# Editing a two-helix minibinder against glutathione peroxidase

The target is a glutathione peroxidase from Salinibacterium hongtaonis, a member of an enzyme family known for reducing peroxides. The binding site is made almost entirely of loops, and the binder, 64 residues long, lays two helices across it.

Target sequence: MTEPTTAADLADIPLTRIDGTSAKFGDYADGPVLVVNVASRCGLAPQYEQLEELQQKYGERGFTVLGFPSNQFAQELKTSEDISEYCSTTWGVTFPMFEKTKVNGRHKHPLYAELHRAKDPSGLAGPVVWNFEKFLVLPSGEVRRFRPTTKPDDPAIVDLIEANLPPAQNASDEGAN

Starting binder: MTYREELEALQELMIKLEKAYIRIAEAIENKELSEELQRLMERIMRRAVFITAYLEDKVEEEEQ

Co-folded model of the target and the binder:
Amino acid sequence: MTEPTTAADLADIPLTRIDGTSAKFGDYADGPVLVVNVASRCGLAPQYEQLEELQQKYGERGFTVLGFPSNQFAQELKTSEDISEYCSTTWGVTFPMFEKTKVNGRHKHPLYAELHRAKDPSGLAGPVVWNFEKFLVLPSGEVRRFRPTTKPDDPAIVDLIEANLPPAQNASDEGAN
Amino acid sequence: MTYREELEALQELMIKLEKAYIRIAEAIENKELSEELQRLMERIMRRAVFITAYLEDKVEEEEQ
């Protein structure tokens, strides 16, 4: 009946960056995209560090983390300015961050309305269950979902990122002349 | 107890449960038990989300 959510279904979805400027999901979707709902006061906030490490490791090869703050689990700061300052100063976050977003319920953001259709490894779709739920949008259009307790550096996530990027350039090219 | 107070109480409970879960999960060395705890926590989170949605609807109706 329903098809899995694809990258093409997401490309035209409007986004608002944390500084208030406009974007579309497709602006980031040249390579794999890891979409994560986040919250500054969550006990899982150390995952910010791991998310940034992924961005630093794979960003030049087309991978992007997109961070969506949400207070729907009552653990986010009040203003975008406070959220942005916290992320950059505490965790060194450089990946794109967006405006505070509803991820569940009748007023959820259209991006999350589509992402709810993605199944986790146990075959379960549905609402975001806590802070730091992860959706890996692949260039093929497939969306893979990981629950909050799966760390960003989990081999299941890392292996999928690597499988969907070109091989890293290595030192053998350096010595061609 | 108003629906808003019920919603806030659920949120407080889930935050305390998260904190406890993180400490227990970091301490468990038995992989099978750690995975069982993780599955249990995910089931609890999922049920709490549906209750939250119900209470949010009631709060919206109450405060109109």
């Amino acid at each position: 009946m329903t098809e899995p959510t694809t990258a093409a279904d997401l490309a035209d979805i409007p986004l608002t960056r944390i500084d208030g400027t406009s974007a579309k999901f497709g602006d980031y979707a040249d390579g794999p995209v890891l979409v994560v709902n986040v919250a500054s006061r969550c006990g899982l906030a150390p995952q910010y560090e791991q998310l940034e490490e992924l961005q630093q490791k794979y960003g030049e090869r087309g991978f992007t983390v997109l961070g969506f703050p949400s207070n729907q689990f009552a653990q986010e700061l009040k203003t975008s300015e406070d959220i942005s300052e916290y992320c950059s100063t505490t965790w060194g976050v450089t990946f794109p961050m967006f405006e505070k977003t509803k991820v569940n319920g009748r007023h959820k953001h259209p991006l999350y309305a589509e992402l709810h259709r993605a199944k986790d490894p146990s075959g379960l779709a549905g609402p975001v269950v806590w802070n730091f739920e992860k959706f890996l949008v692949l260039p093929s259009g497939e969306v893979r979902r990981f629950r909050p307790t799966t760390k960003p550096d989990d081999p299941a996530i890392v292996d999928l990122i690597e499988a969907n990027l070109p091989p890293a350039q290595n030192a053998s090219d350096e010595g061609a002349n | 107890m108003t629906y808003r107070e019920e919603l806030e109480a659920l949120q407080e409970l889930m935050i305390k449960l998260e904190k406890a879960y993180i400490r227990i999960a970091e301490a468990i060395e038995n992989k099978e038990l750690s995975e069982e705890l993780q599955r249990l926590m995910e089931r609890i989170m999922r049920r709490a989300v549906f209750i939250t949605a119900y209470l949010e609807d009631k709060v919206e109706e109450e405060e109109q």

Every structure and outcome here comes from a prediction, and none from a laboratory measurement. Each trial edits the working design, the best so far, and is compared with it. Target residues are labelled as such, and all others belong to the binder.

## Trial 1: I15Y

I15, in helix 1, rests against target Q75 and W130. With I15Y, computed binding goes down sharply. The tyrosine keeps target Q75 but loses W130, so its large, flat ring probably cannot sit where the compact isoleucine does.

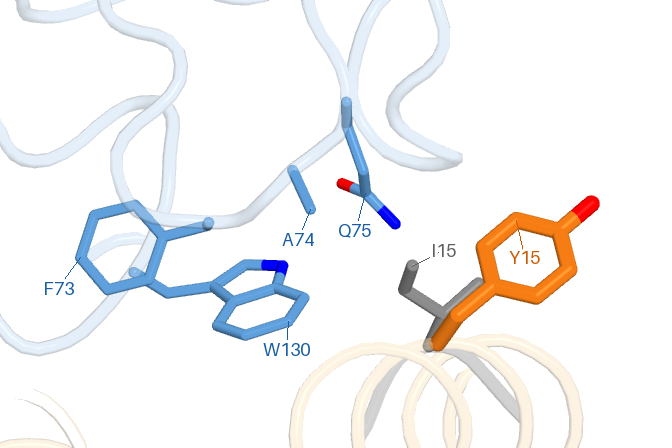
I15Y near target Q75 and W130, with the old side chain gray, the new one orange and target residues blue. Throughout, dashed lines are the polar contacts of just the one model drawn; a bond that most other predictions lack is treated as absent in the text.

## Trial 2: E42N

E42N replaces a helix 2 glutamate that lies against target R147 and hydrogen-bonds to target T149. Computed binding holds about level, and the edit is not kept. Asparagine retains only the R147 contact, suggesting that neither the charge nor the hydrogen bond is essential. Among other shifts, E18 loses its hydrogen bonds to target G43 and W130.

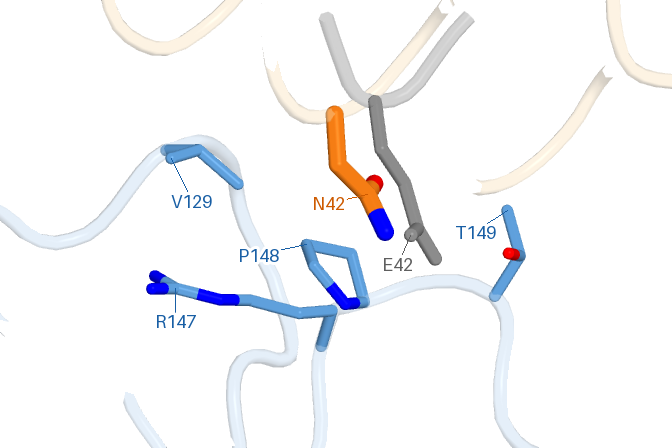
E42N beside target R147 and T149.

## Trial 3: I22R

I22R puts a long, charged side chain in helix 1, where isoleucine touches target G43 and L44. Computed binding hardly moves, and I22 stays. Arginine reaches only target G43, and E18 sheds the same two hydrogen bonds, while R46 gains one to the backbone of target A125. These changes may offset one another.

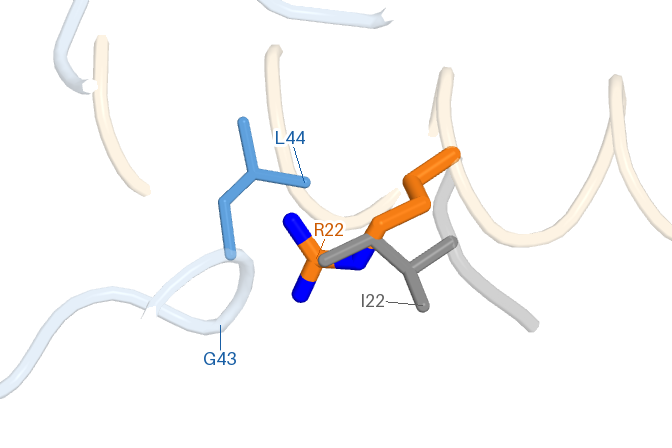
I22R beside target G43 and L44.

## Trial 4: Q38N and R46Y

Both edits fall in helix 2, where Q38 touches and hydrogen-bonds to target T149, and R46 lies on target V129. Computed binding goes up, and the pair enters the working design. N38 still touches target T149 without the hydrogen bond, while Y46 covers target L124 as well as V129. An aromatic ring plausibly suits these nonpolar residues better than arginine does, though neither edit is tested alone.

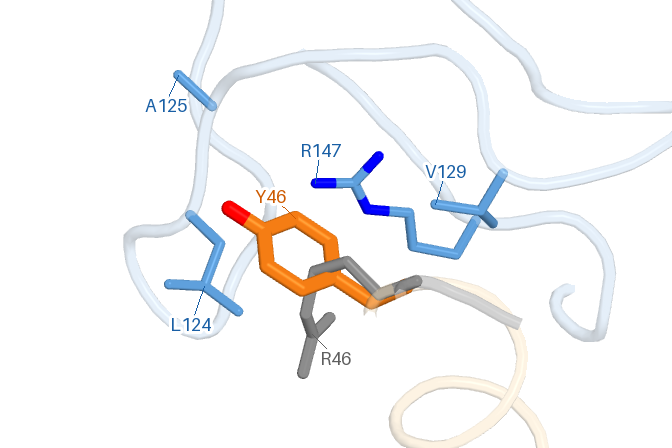
R46Y beside target L124 and V129.

## Trial 5: E18Q

E18, in helix 1, leans on target W130 and hydrogen-bonds to target W130, Q75 and the backbone of G43. E18Q removes its charge while preserving its size. Computed binding goes down, so E18 remains. Glutamine still touches target W130 but makes none of the hydrogen bonds, suggesting that this spot prefers a carboxylate, with two oxygens to accept them.

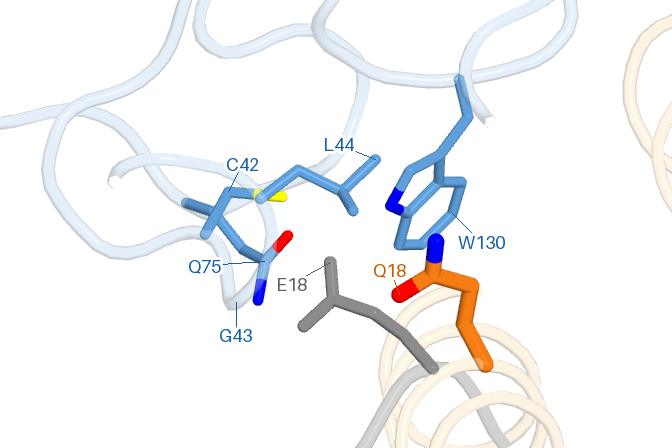
E18Q among target G43, Q75 and W130.

## Trial 6: I15M

I15M offers a flexible, unbranched side chain in place of the isoleucine on target Q75 and W130. The result is a steep fall in computed binding. Methionine touches target A74 and Q75 but, like tyrosine, misses W130. Being nonpolar is apparently not enough here, and the shape that reaches the tryptophan seems to matter.

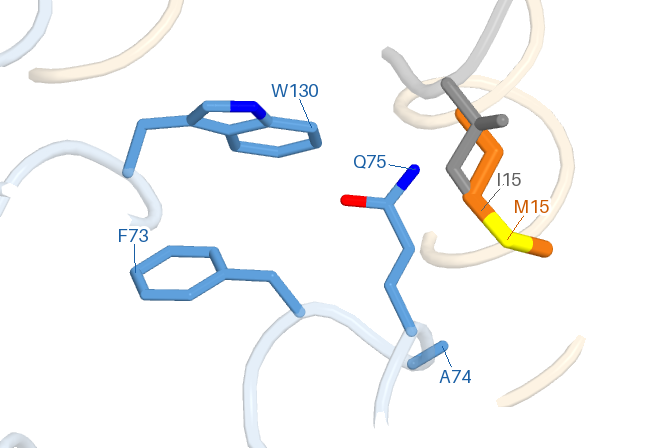
I15M near target A74, Q75 and W130.

## Trial 7: Y21A, I22L and E42D

Y21 touches target T149, I22 meets target G43 and L44, and E42 contacts target R147 and T149. Under Y21A, I22L and E42D together, computed binding goes far down. A21 has no stable contact, and L22 keeps both partners. D42 leaves target R147 and hydrogen-bonds to T149 and its backbone, while E18 loses its bond to target W130. Lost packing may outweigh the added hydrogen bond, but no single edit can be blamed.

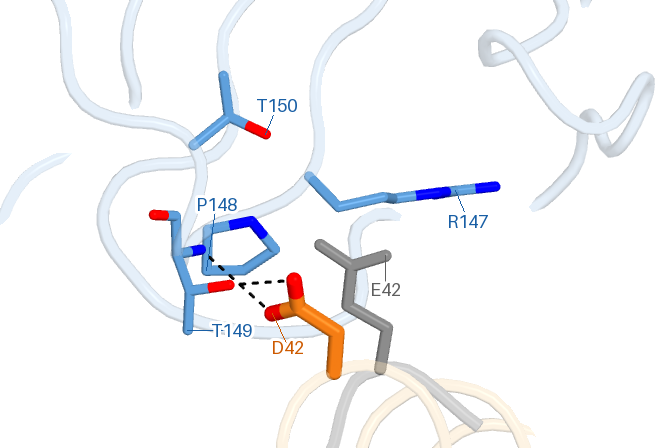
E42D beside target R147 and T149.

## Trial 8: T52L

T52L changes a helix 2 threonine that has no consistent contact with the target. Up goes computed binding, and L52 joins the working design. The leucine reaches target F73, probably burying nonpolar surface that threonine is too short to cover. Polar contacts also appear, linking Y46 to the backbone of target A125, E56 to target Q72, and E60 to target K102.

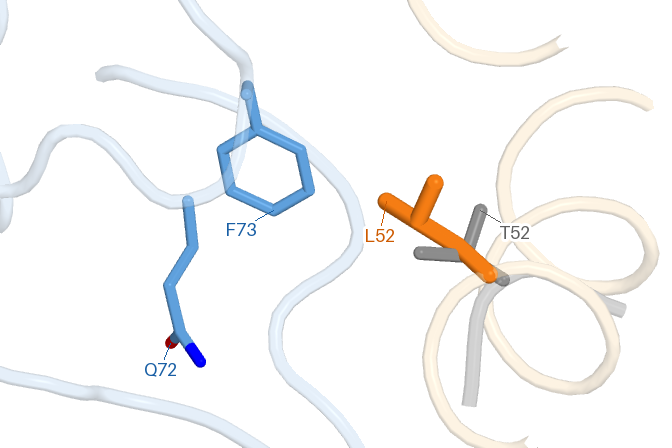
T52L beside target Q72 and F73.

## Trial 9: I22L, E42P and L52F

This trial combines I22L, E42P and L52F, at positions facing target G43 and L44, target R147 and T149, and target F73, respectively. Computed binding drops heavily, and all three are discarded. L22 loses target L44, P42 touches target R147 and T149, and F52 trades target F73 for W130. Proline lacks the backbone hydrogen that a helix needs and may strain helix 2, although the lost contacts could also be responsible.

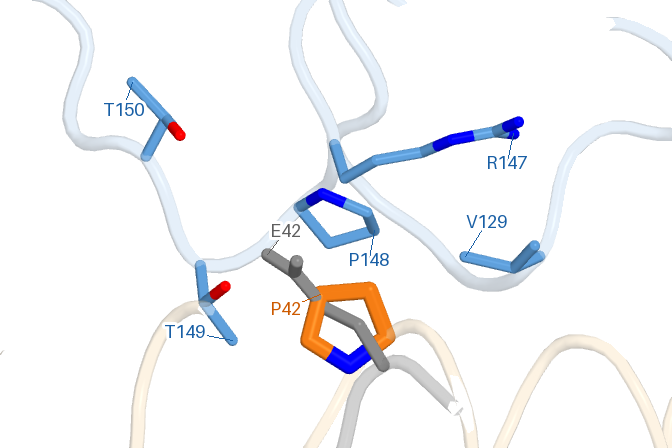
E42P beside target R147 and T149.

## Trial 10: I22L, N38D and V49T

I22 sits on target G43 and L44, N38 on target T149, and V49, in helix 2, on target P127 and V129. With I22L, N38D and V49T, computed binding goes down by a wide margin. L22 again loses target L44, and D38 only grazes target T149. T49 keeps both partners but brings a hydroxyl to a nonpolar patch. Any of these could contribute.

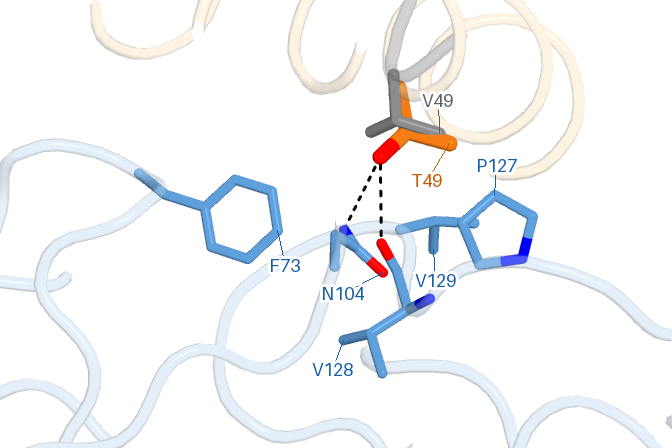
V49T beside target P127 and V129.

## Trial 11: E18G

E18G removes the side chain that hydrogen-bonds to target G43, Q75 and W130. A large drop in computed binding follows. Glycine scarcely reaches target W130, and Q11 slips away from target A74. Glutamine at least preserves the packing, whereas glycine gives up nearly everything and tends to loosen helices, which may explain the bigger loss.

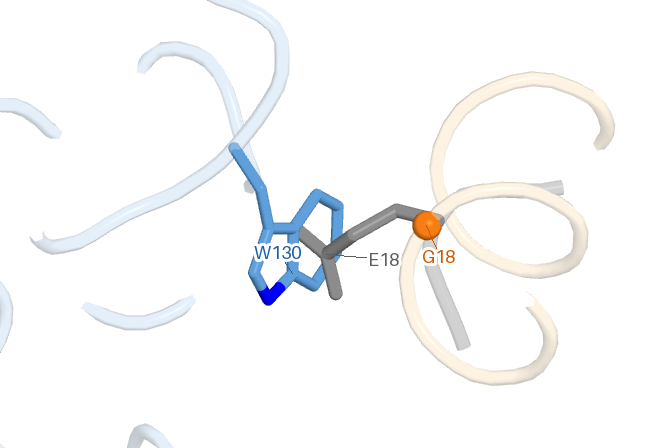
E18G near target W130, with the old binder laid onto the new pose.

## Trial 12: E42I

E42I places a branched hydrocarbon where glutamate touches target R147 and hydrogen-bonds to target T149. Computed binding goes up, and the working design takes I42. Isoleucine fits against both target residues, and Y46 now reaches target P127, though E60 loses its salt bridge to target K102. Since asparagine makes little difference, the gain probably comes from nonpolar packing rather than from simply removing the charge.

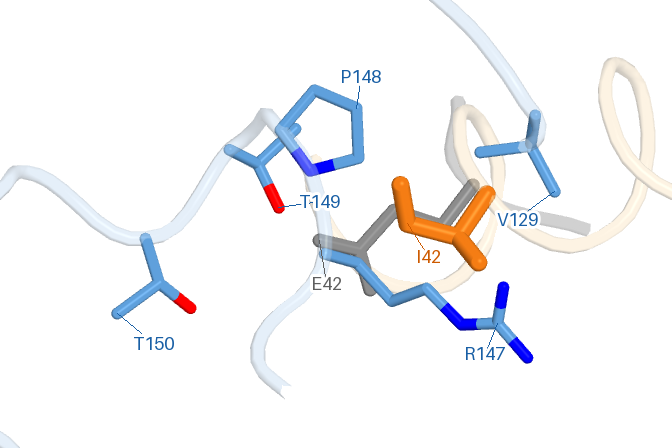
E42I beside target R147 and T149.

## Trial 13: I22L and V49T

Here I22L and V49T come without N38D. I22 touches target G43 and L44, and V49 by now contacts target F73, P127 and V129. The pair sends computed binding down and is set aside. L22 keeps its partners, but T49 loses target F73, and N38 and I42 stop packing against target T149, although N38 gains a hydrogen bond to it. A polar group at position 49 is a plausible cause, but I22L cannot be ruled out.

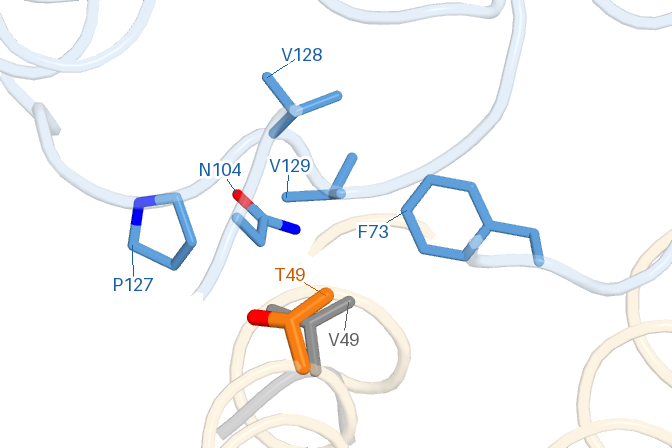
V49T among target F73, P127 and V129.

## Trial 14: M41F, A53I and D57E

M41F, A53I and D57E all enlarge helix 2 side chains. M41 touches target T149, A53 has no lasting contact, and D57 forms a salt bridge with target R106. Computed binding goes up, and all three are carried forward. F41 stays on target T149, I53 reaches target N104 and P127, and E57 touches target R106 without the salt bridge. Hydrogen bonds from E18 to target Q75 and from E60 to target H107 also disappear. Added packing may more than repay these losses, but the credit belongs to the group.

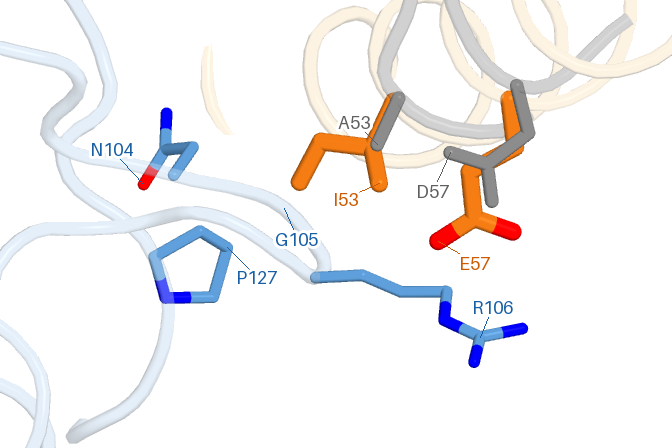
A53I and D57E near target N104, R106 and P127.

## Trial 15: F50L

F50L shrinks the helix 2 residue lying on target P127. Computed binding is essentially unchanged, so F50 is retained. Leucine touches the same proline, suggesting that this contact needs no aromatic ring.

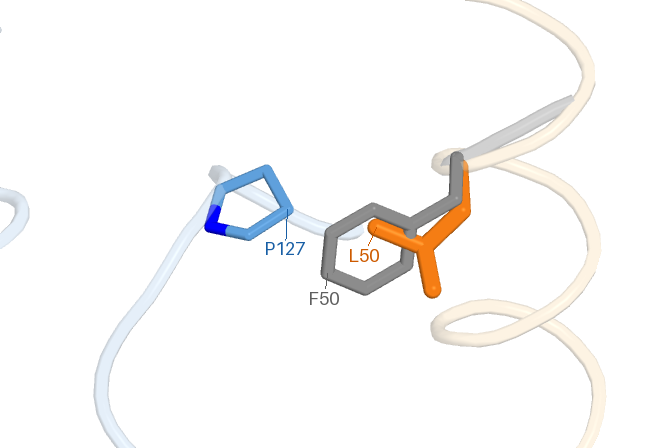
F50L beside target P127.

## What this target wants from a binder

The best design overall comes from trial 14 and carries Q38N, M41F, E42I, R46Y, T52L, A53I and D57E, all in helix 2. Its computed binding is far above that of the start, and its interface is predicted with confidence.

Final binder: MTYREELEALQELMIKLEKAYIRIAEAIENKELSEELNRLFIRIMYRAVFILIYLEEKVEEEEQ

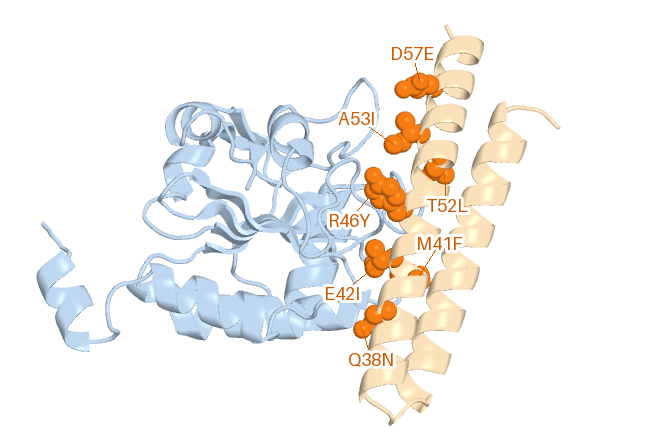
The final complex, with the target pale blue, the binder pale orange and side chains that differ from the start as orange spheres.

On helix 1, the predictions favor keeping I15 and E18 around target W130, with a compact, branched side chain at 15 and a carboxylate at 18 that can also reach the target G43 backbone.

On helix 2, they favor broader nonpolar packing. The clearest evidence is for isoleucine at 42, against target R147, P148 and T149, and leucine at 52, against target F73. Y46 on target L124 and V129, F41 on target T149 and I53 on target N104 and P127 fit this pattern, but are tested only alongside other edits. Position 50 accepts either phenylalanine or leucine, and several hydrogen bonds and salt bridges appear dispensable.

The predictions argue against tyrosine or methionine at 15 and glutamine or glycine at 18. Less certainly, because these occur only in combinations, they discourage alanine at 21, leucine at 22, aspartate at 38, aspartate or proline at 42, threonine at 49 and phenylalanine at 52.